The target is the flagellar protein FliT from Burkholderiaceae.

Target sequence: MNSRELAASLLTLSLSIERAALEADWLEAARLGEERSPLLMLLTADADDETRDIARRIQAINESVLTMAAIGKDELQTEYRVAMSRTNATKEYHRIAML

Starting antibody Fv, numbered sequentially along each chain: VH: EVQLQESGPGLVQPSQSLSITCTVSGFSLSSYIVHWVRQSPGKGLEWLGVIYLNGVTEYNAAFISRLSISKDNSKSQVFFKMNSLQTNDTAIYFCVRGRQRGNTMVYWGQGTLVTVSA VL: DVLMTQTPLSLPVSLGDQASISCRSSQTLLDEYSYTLLEWYLQKPGQSPKLLIYKVSNRFSGVPDRFSGSGSGTDFTLKISRVEAADLGVYYCFQRTFKTKTFGGGTKLEIK

Structure prediction before any mutation:
Amino acid sequence: MNSRELAASLLTLSLSIERAALEADWLEAARLGEERSPLLMLLTADADDETRDIARRIQAINESVLTMAAIGKDELQTEYRVAMSRTNATKEYHRIAML
Amino acid sequence: EVQLQESGPGLVQPSQSLSITCTVSGFSLSSYIVHWVRQSPGKGLEWLGVIYLNGVTEYNAAFISRLSISKDNSKSQVFFKMNSLQTNDTAIYFCVRGRQRGNTMVYWGQGTLVTVSA
Amino acid sequence: DVLMTQTPLSLPVSLGDQASISCRSSQTLLDEYSYTLLEWYLQKPGQSPKLLIYKVSNRFSGVPDRFSGSGSGTDFTLKISRVEAADLGVYYCFQRTFKTKTFGGGTKLEIK
Repeated sequence: MNSRELAASLLTLSLSIERAALEADWLEAARLGEERSPLLMLLTADADDETRDIARRIQAINESVLTMAAIGKDELQTEYRVAMSRTNATKEYHRIAML
Repeated sequence: EVQLQESGPGLVQPSQSLSITCTVSGFSLSSYIVHWVRQSPGKGLEWLGVIYLNGVTEYNAAFISRLSISKDNSKSQVFFKMNSLQTNDTAIYFCVRGRQRGNTMVYWGQGTLVTVSA
Repeated sequence: DVLMTQTPLSLPVSLGDQASISCRSSQTLLDEYSYTLLEWYLQKPGQSPKLLIYKVSNRFSGVPDRFSGSGSGTDFTLKISRVEAADLGVYYCFQRTFKTKTFGGGTKLEIK
């Protein structure tokens, strides 16, 4: 998968995670997150401006999803927040966005 | 126990607006989304719209110009407003809770009959 | 908007028969992830609709295995392998693949 294909896949997955969260489908949001995670690990430190812009969009989407998870105290919302806090995904997005 | 209860006017005259309040219990509007659906003899079931966790709405394109959905999480209420009613808007109106798996419409209110007649 | 056409409008059966209900969409029901969000509901007289099948073929909790859904693209089918009295009522297909969600016109399953 080339760099452009990777960035497009990451953005598409991230938008679908946001859609799942919007619909309160936290199990699907988590499943898509597991699909996205290995692709995130393929991002390199030598990202171009387009890739950095996509990373900033993904970070904004992730913050939107976490905000929706934090609105309520339902078991699935809480489990989603806990799972996201235990991964390095947010840290990797921030690292890529600062390049 | 999950419950949704619609409260509407019953009778509305043509060209007037319809307002229905859906009062929910047994769950929080901060954790579940709510759909609106109507049922009439002529058209069967029609999906009208949905309000999402963050208050964003989506509407059936046929109704978007005259339909507004809002909610107040602290009051456990969802509000449905539809303008410019005509006689073919006579229907039973339902609020319906989505499920957190697949966003399927599982929990339906009892429905409220709205009759549009001169 | 996506038009959902159900056939037949009325399906008379004898108890124990197999029943087959068709739902056709005006365009391919496929989202950007290759998911088809096609559902089937049963409404009995005086009751609200009840979910039977979601994502084309997945039975909802408590739905007997005599109900099965199938299809892809624009053509979808609900089958009931042995109709029981509890299965009588109106069946609706429903798509939520797209922004505007749409029901089919309904199929009344009734005794001959």

All structures and binding effects described here come from computation rather than measurement.

## Round 1: Heavy-chain 54

Changing heavy-chain asparagine 54 to isoleucine is expected to hurt badly. In the starting design, this CDR-H2 residue rests against target Met68, but the variant has no reliable binding pose. A hydrophobic side chain might seem a good partner for methionine, so the contact does not explain the loss; the loop may need asparagine to hold its shape. The starting design remains the incumbent.

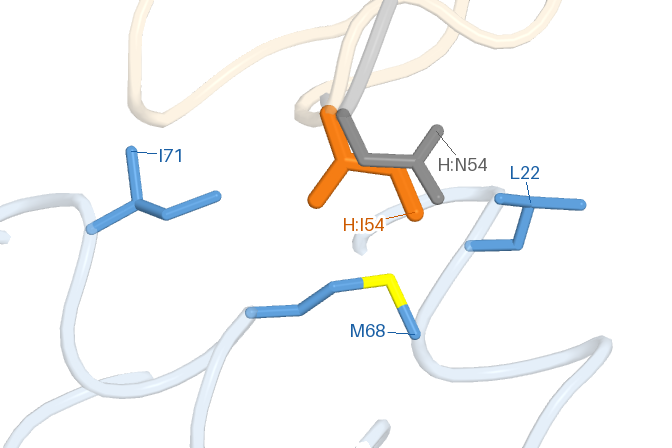
Heavy-chain asparagine 54 to isoleucine, overlaid on the earlier pose near target Leu22, Met68 and Ile71, with the old side chain gray, the new one orange and target residues blue. Here and below, any dashes link polar atoms that lie close in one sampled model; the text follows the consensus of the predictions, so the two can differ.

## Round 2: Heavy-chain 33 and 52

Together, heavy-chain isoleucine 33 to valine and tyrosine 52 to phenylalanine are expected to help. Val33 in CDR-H1 still meets target Glu23, and Phe52 in CDR-H2 still lies against target Leu22 and Glu23. Each substitution trims a side chain, by one carbon or by a hydroxyl, which may allow a closer fit. The unchanged contacts cannot say which matters. Both pass into the new incumbent.

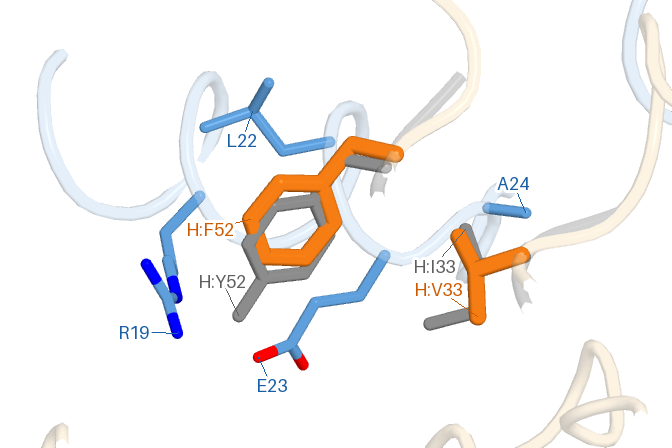
Heavy-chain isoleucine 33 to valine and tyrosine 52 to phenylalanine, with target Arg19, Leu22, Glu23 and Ala24.

## Round 3: Heavy-chain 103 and light-chain 33

Heavy-chain asparagine 103 to glycine, with light-chain tyrosine 33 to histidine, is expected to make little difference. In CDR-H3, glycine only grazes target Glu23, against which asparagine packed. In CDR-L1, histidine keeps tyrosine's packing and hydrogen bond with target Ser16, but loses the hydrogen bond to the target Thr12 backbone and the contact with target Leu32. Either these contacts contribute little or the substitutions offset each other. Neither is kept.

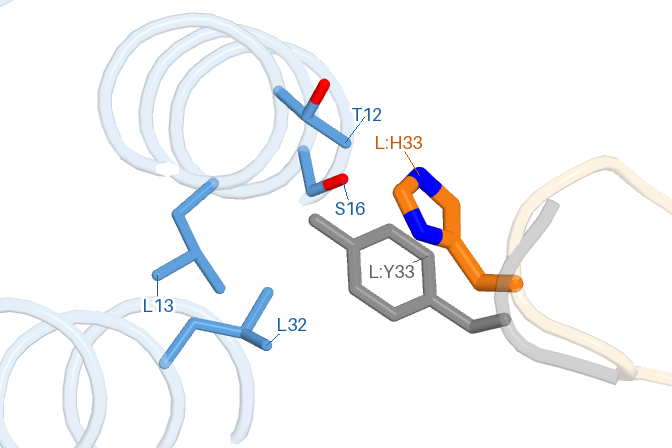
Light-chain tyrosine 33 to histidine, with target Thr12, Leu13, Ser16 and Leu32.

## Round 4: Heavy-chain 58

Heavy-chain glutamate 58 to glutamine is expected to hurt considerably. The CDR-H2 glutamate forms a salt bridge with target Arg19, whereas glutamine, similar in size but neutral, finds no stable partner. Light-chain Glu32 pairs with that arginine instead, and heavy-chain Ser31 loses its packing on target Asp74. The negative charge appears to matter at this particular position, since the replacement bridge does not rescue the design. The incumbent stands.

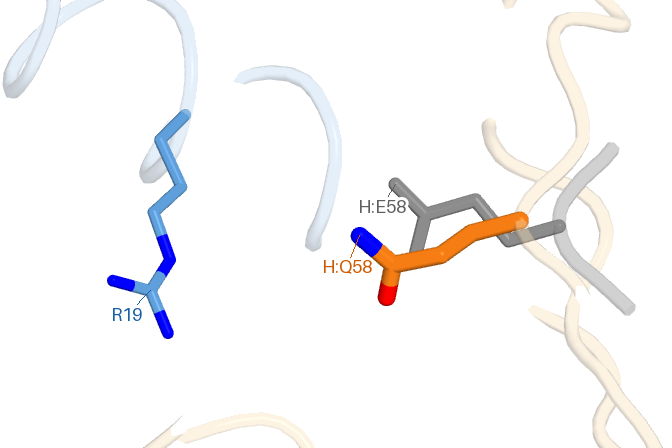
Heavy-chain glutamate 58 to glutamine, with target Arg19.

## Round 5: Heavy-chain 52

Substituting heavy-chain phenylalanine 52 with arginine is expected to hurt severely. The ring covers target Leu22 and Glu23, and with arginine no dependable pose emerges. Although arginine could in principle pair with the glutamate, a flexible, charged chain is probably a poor replacement for a flat surface beside leucine. Phe52 stays.

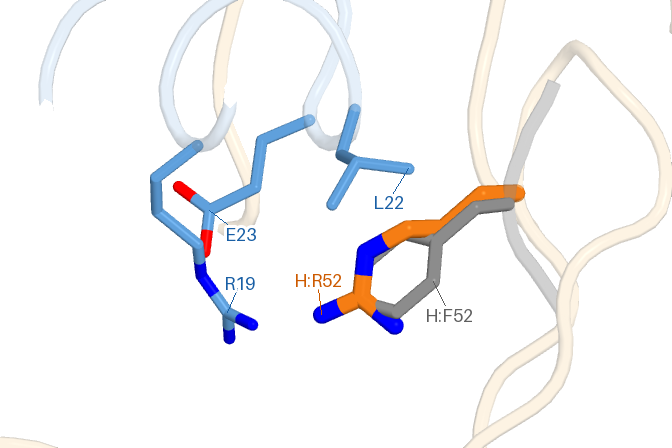
Heavy-chain phenylalanine 52 to arginine, overlaid on the earlier pose near target Arg19, Leu22 and Glu23.

## Round 6: Heavy-chain 31, 52 and 103

The combination of heavy-chain serine 31 to threonine, phenylalanine 52 to leucine and asparagine 103 to histidine is expected to hurt greatly. In the incumbent, Ser31 of CDR-H1 touches target Asp74 and hydrogen-bonds to target Gln77, while the other two residues both meet target Glu23. The variant cannot be placed with confidence. Losing the aromatic ring is a plausible cause, as in round 5, but extra bulk at either other position could also contribute. All three are discarded.

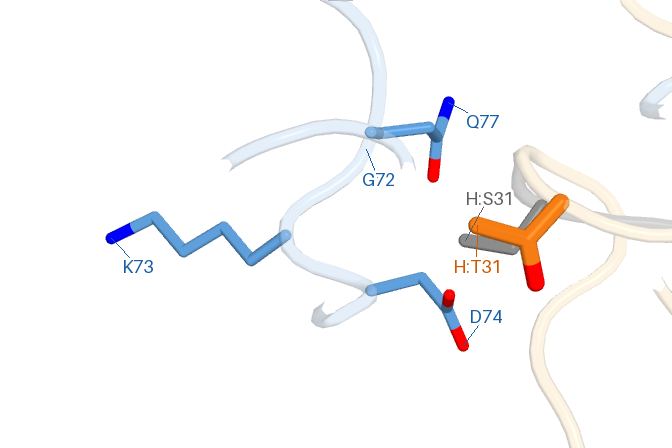
Heavy-chain serine 31 to threonine, overlaid on the earlier pose near target Gly72, Lys73, Asp74 and Gln77.

## Round 7: Heavy-chain 31 and 100

Heavy-chain serine 31 to asparagine, paired with glutamine 100 to asparagine, is expected to hurt sharply. Gln100 in CDR-H3 lies against target Ala24 and Leu76 and hydrogen-bonds to target Asp74, which Ser31 also touches. The variant's pose is uncertain. Asparagine may be too short at 100 or too large at 31, and the pair does not separate these explanations. The incumbent is unchanged.

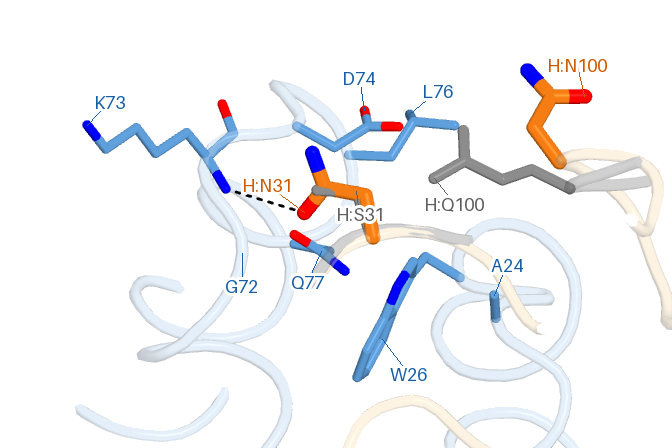
Heavy-chain serine 31 to asparagine and glutamine 100 to asparagine, with target Ala24, Trp26, Asp74, Leu76 and Gln77.

## Round 8: Heavy-chain 101

On its own, heavy-chain arginine 101 to phenylalanine is expected to hurt substantially. This CDR-H3 arginine leans on target Leu27, a seemingly suitable neighbor for phenylalanine, yet the variant yields no trustworthy pose. That contact does not account for the result. Arginine may instead support the loop's conformation or complement the acidic target surface nearby. It is retained.

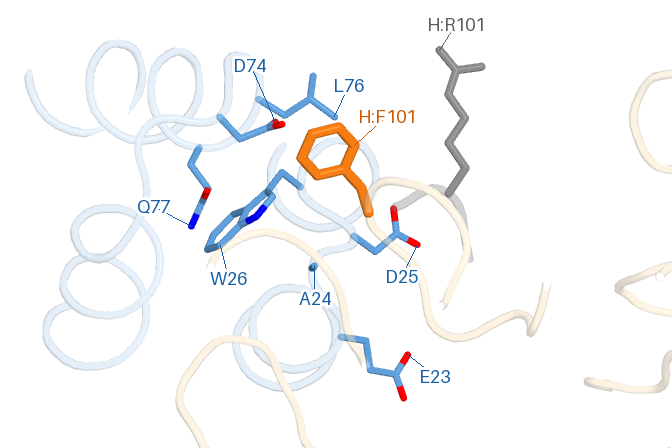
Heavy-chain arginine 101 to phenylalanine, overlaid on the earlier pose near target Glu23, Ala24, Asp25, Trp26 and Asp74.

## Round 9: Heavy-chain 53 and 58, light-chain 32

Heavy-chain leucine 53 to serine, heavy-chain glutamate 58 to phenylalanine and light-chain glutamate 32 to tyrosine are jointly expected to hurt badly. They replace, respectively, a CDR-H2 residue packed against target Ala24 and Trp26, the salt-bridge partner of target Arg19, and a CDR-L1 residue hydrogen-bonded to target Ser16. No convincing pose remains. Round 4 suggests that losing Glu58 could suffice, so little can be concluded about the other two. None is adopted.

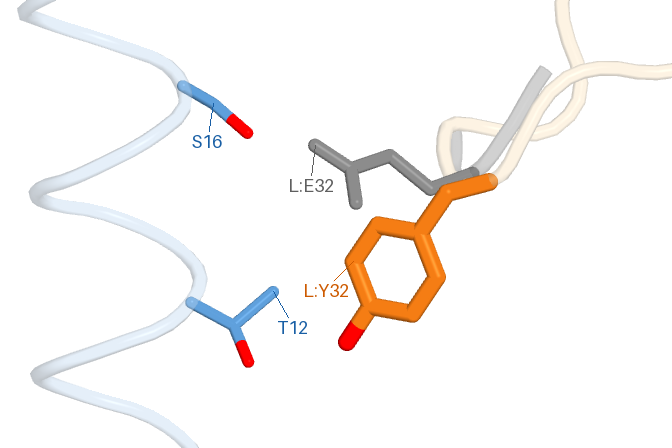
Light-chain glutamate 32 to tyrosine, overlaid on the earlier pose near target Thr12 and Ser16.

## Round 10: Heavy-chain 58 and 101

Changing heavy-chain glutamate 58 to tyrosine and arginine 101 to alanine is expected to hurt markedly. Tyrosine cannot form the salt bridge to target Arg19, and alanine lacks the long chain that reached target Leu27. The variant has no well-defined pose. Both positions have already proved sensitive to single substitutions, so either could be responsible. The incumbent holds.

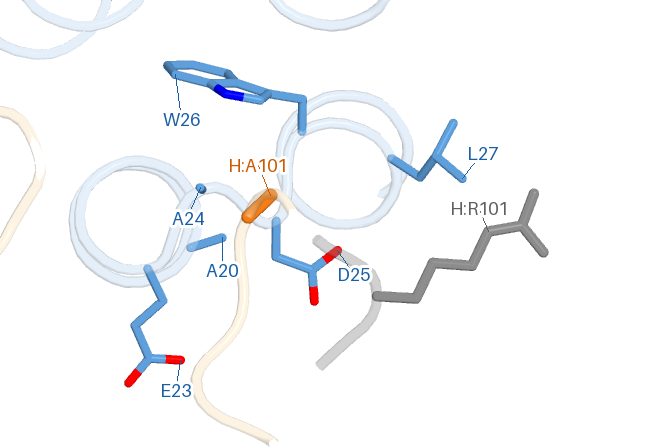
Heavy-chain arginine 101 to alanine, overlaid on the earlier pose near target Glu23, Ala24, Asp25, Trp26 and Leu27.

## Round 11: Heavy-chain 31, 54 and 101

Heavy-chain serine 31 to arginine, asparagine 54 to leucine and arginine 101 to lysine, taken together, are expected to hurt severely. The original residues contact target Asp74 and Gln77, Met68, and Leu27, respectively, and the variant cannot be positioned reliably. Leucine at 54 echoes the hydrophobic substitution of round 1, while arginine at 31 may crowd its site. Whether lysine alone could serve at 101 remains open. The set is dropped.

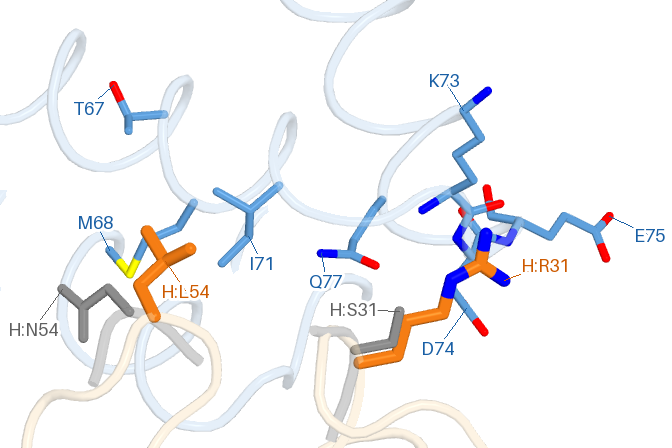
Heavy-chain asparagine 54 to leucine and serine 31 to arginine, overlaid on the earlier pose near target Met68, Ile71, Asp74 and Gln77.

## Round 12: Heavy-chain 31, 53 and 103

The trio of heavy-chain serine 31 to aspartate, leucine 53 to tyrosine and asparagine 103 to serine is expected to hurt considerably. The pose shifts. Asp31 meets target Ile71 instead of Asp74 and Gln77, while Tyr53 and Ser103 make no lasting contact. Heavy-chain Val33 and Phe52 lose target Glu23, and the heavy-chain Ser30 backbone loses its hydrogen bond to target Gln77, although light-chain Tyr33 gains packing on target Arg19.

Repulsion between the new aspartate and target Asp74, or the bulk of tyrosine, may drive the displacement. The incumbent is retained.

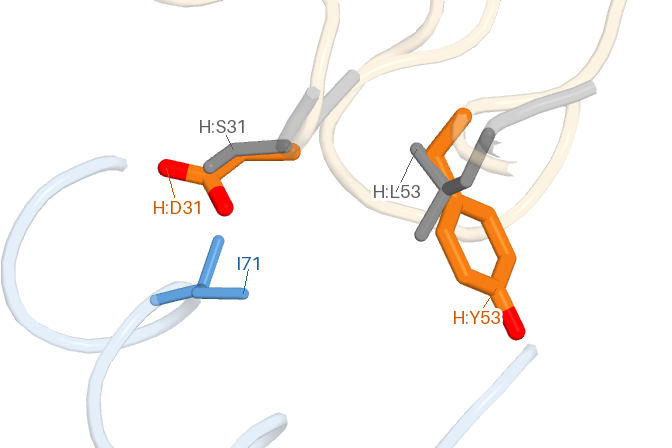
Heavy-chain leucine 53 to tyrosine and serine 31 to aspartate near target Ile71, with the old binder overlaid on the new pose.

## Round 13: Light-chain 33

Light-chain tyrosine 33 to isoleucine is expected to help. Isoleucine gives up the hydrogen bonds to target Thr12 and Ser16 but keeps the packing against target Ser16 and Leu32. Nearby, light-chain Tyr35 gains packing and a hydrogen bond with target Glu28. Light-chain Glu32 loses its bond to target Ser16, and heavy-chain Arg101 loses contact with target Leu27.

A compact hydrophobic side chain may fit this helical surface better and let its neighbor settle. Round 3 is consistent with tyrosine's bond to Thr12 being dispensable. This variant becomes the incumbent.

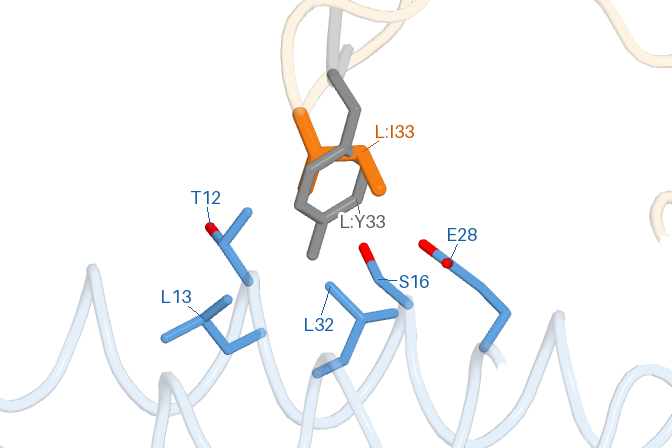
Light-chain tyrosine 33 to isoleucine, with target Thr12, Leu13, Ser16, Glu28 and Leu32.

## Round 14: Heavy-chain 32, 53 and 100

Heavy-chain tyrosine 32 to leucine, leucine 53 to isoleucine and glutamine 100 to arginine are together expected to help. Position 32 in CDR-H1 is marginal both before and after. Position 53 moves from target Ala24 and Trp26 to the hydrophobic pair Met68 and Ile71. Arg100 gives up target Ala24, keeps target Leu76, and replaces the hydrogen bond to target Asp74 with a salt bridge.

Both the charge pairing and the repacking are plausible sources of the gain, but neither is isolated. All three substitutions enter the incumbent.

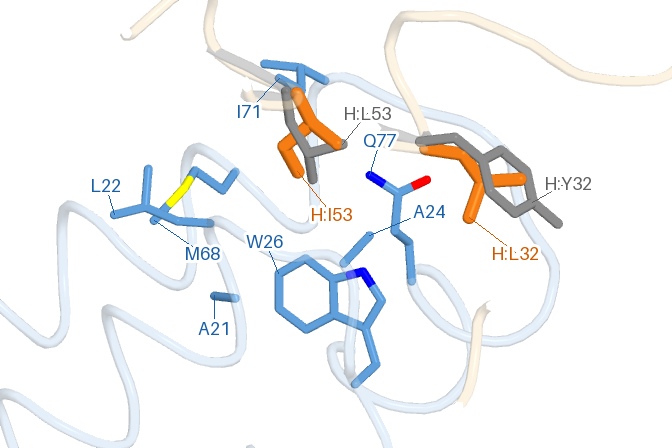
Heavy-chain leucine 53 to isoleucine and tyrosine 32 to leucine, with target Ala24, Trp26, Met68, Ile71 and Gln77.

## Round 15: Heavy-chain 52 and 100

Returning heavy-chain phenylalanine 52 to tyrosine while changing arginine 100 to tyrosine is expected to hurt greatly. Tyr52 keeps target Leu22 and Glu23, and Tyr100 keeps target Leu76, but the salt bridge to target Asp74 disappears. Heavy-chain Glu58 also loses target Arg19, and heavy-chain Ser30 loses target Gln77.

In exchange, light-chain Asp31 pairs with target Arg19, light-chain Lys101 no longer crowds that like charge, and light-chain Ile33 reaches target Thr12. As in round 4, a substitute bridge does not appear to compensate. The loss at 100 is a likely contributor, though the restored hydroxyl at 52 may share the blame. The incumbent stays.

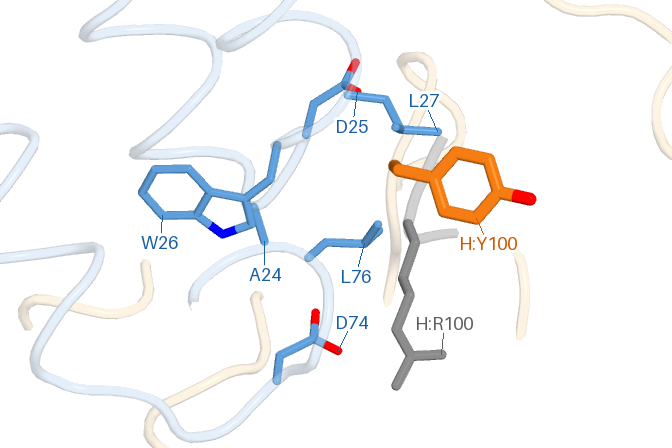
Heavy-chain arginine 100 to tyrosine, with target Ala24, Asp25, Trp26, Leu27, Asp74 and Leu76.

## The resulting design

The best design is the incumbent from round 14, which has a confidently modeled interface and is predicted to bind far better than the start. It carries heavy-chain Leu32, Val33, Phe52, Ile53 and Arg100, and light-chain Ile33.

Final sequence: VH: EVQLQESGPGLVQPSQSLSITCTVSGFSLSSLVVHWVRQSPGKGLEWLGVIFINGVTEYNAAFISRLSISKDNSKSQVFFKMNSLQTNDTAIYFCVRGRRRGNTMVYWGQGTLVTVSA VL: DVLMTQTPLSLPVSLGDQASISCRSSQTLLDEISYTLLEWYLQKPGQSPKLLIYKVSNRFSGVPDRFSGSGSGTDFTLKISRVEAADLGVYYCFQRTFKTKTFGGGTKLEIK

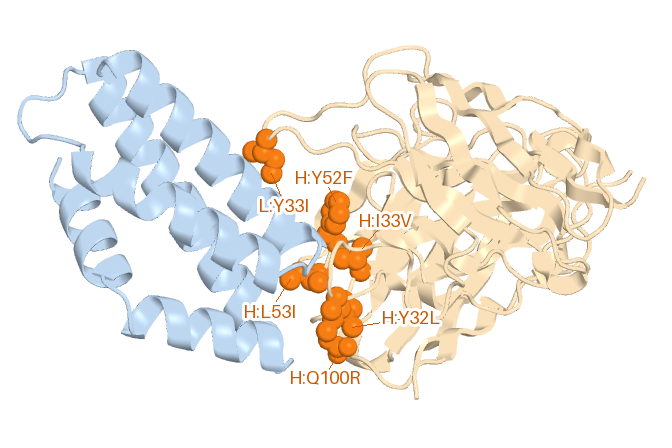
The final complex, with the target pale blue, the binder pale orange and the side chains that differ from the start shown as orange spheres.

## What the target wants

The predictions favor two salt bridges: a carboxylate at heavy-chain 58 for target Arg19, and a long, positive side chain at heavy-chain 100 for target Asp74. The first is supported by a single substitution, the second only by combinations.

They also favor nonpolar packing, with phenylalanine at heavy-chain 52 on target Leu22 and Glu23, valine at heavy-chain 33 on target Glu23, isoleucine at heavy-chain 53 on target Met68 and Ile71, and isoleucine at light-chain 33 on target Ser16 and Leu32. Hydrogen bonds complete the interface, linking heavy-chain Ser30 and Ser31 to target Gln77, the heavy-chain Gly102 backbone to target Asp25, and light-chain Tyr35 to target Glu28 and Arg31.

In the heavy chain, the predictions argue against neutralizing Glu58, removing the ring at 52, making Asn54 hydrophobic or replacing Arg101, even though that arginine has no steady target contact in the final model. Enlarging Ser31 also looks risky, although it is only ever changed alongside other residues.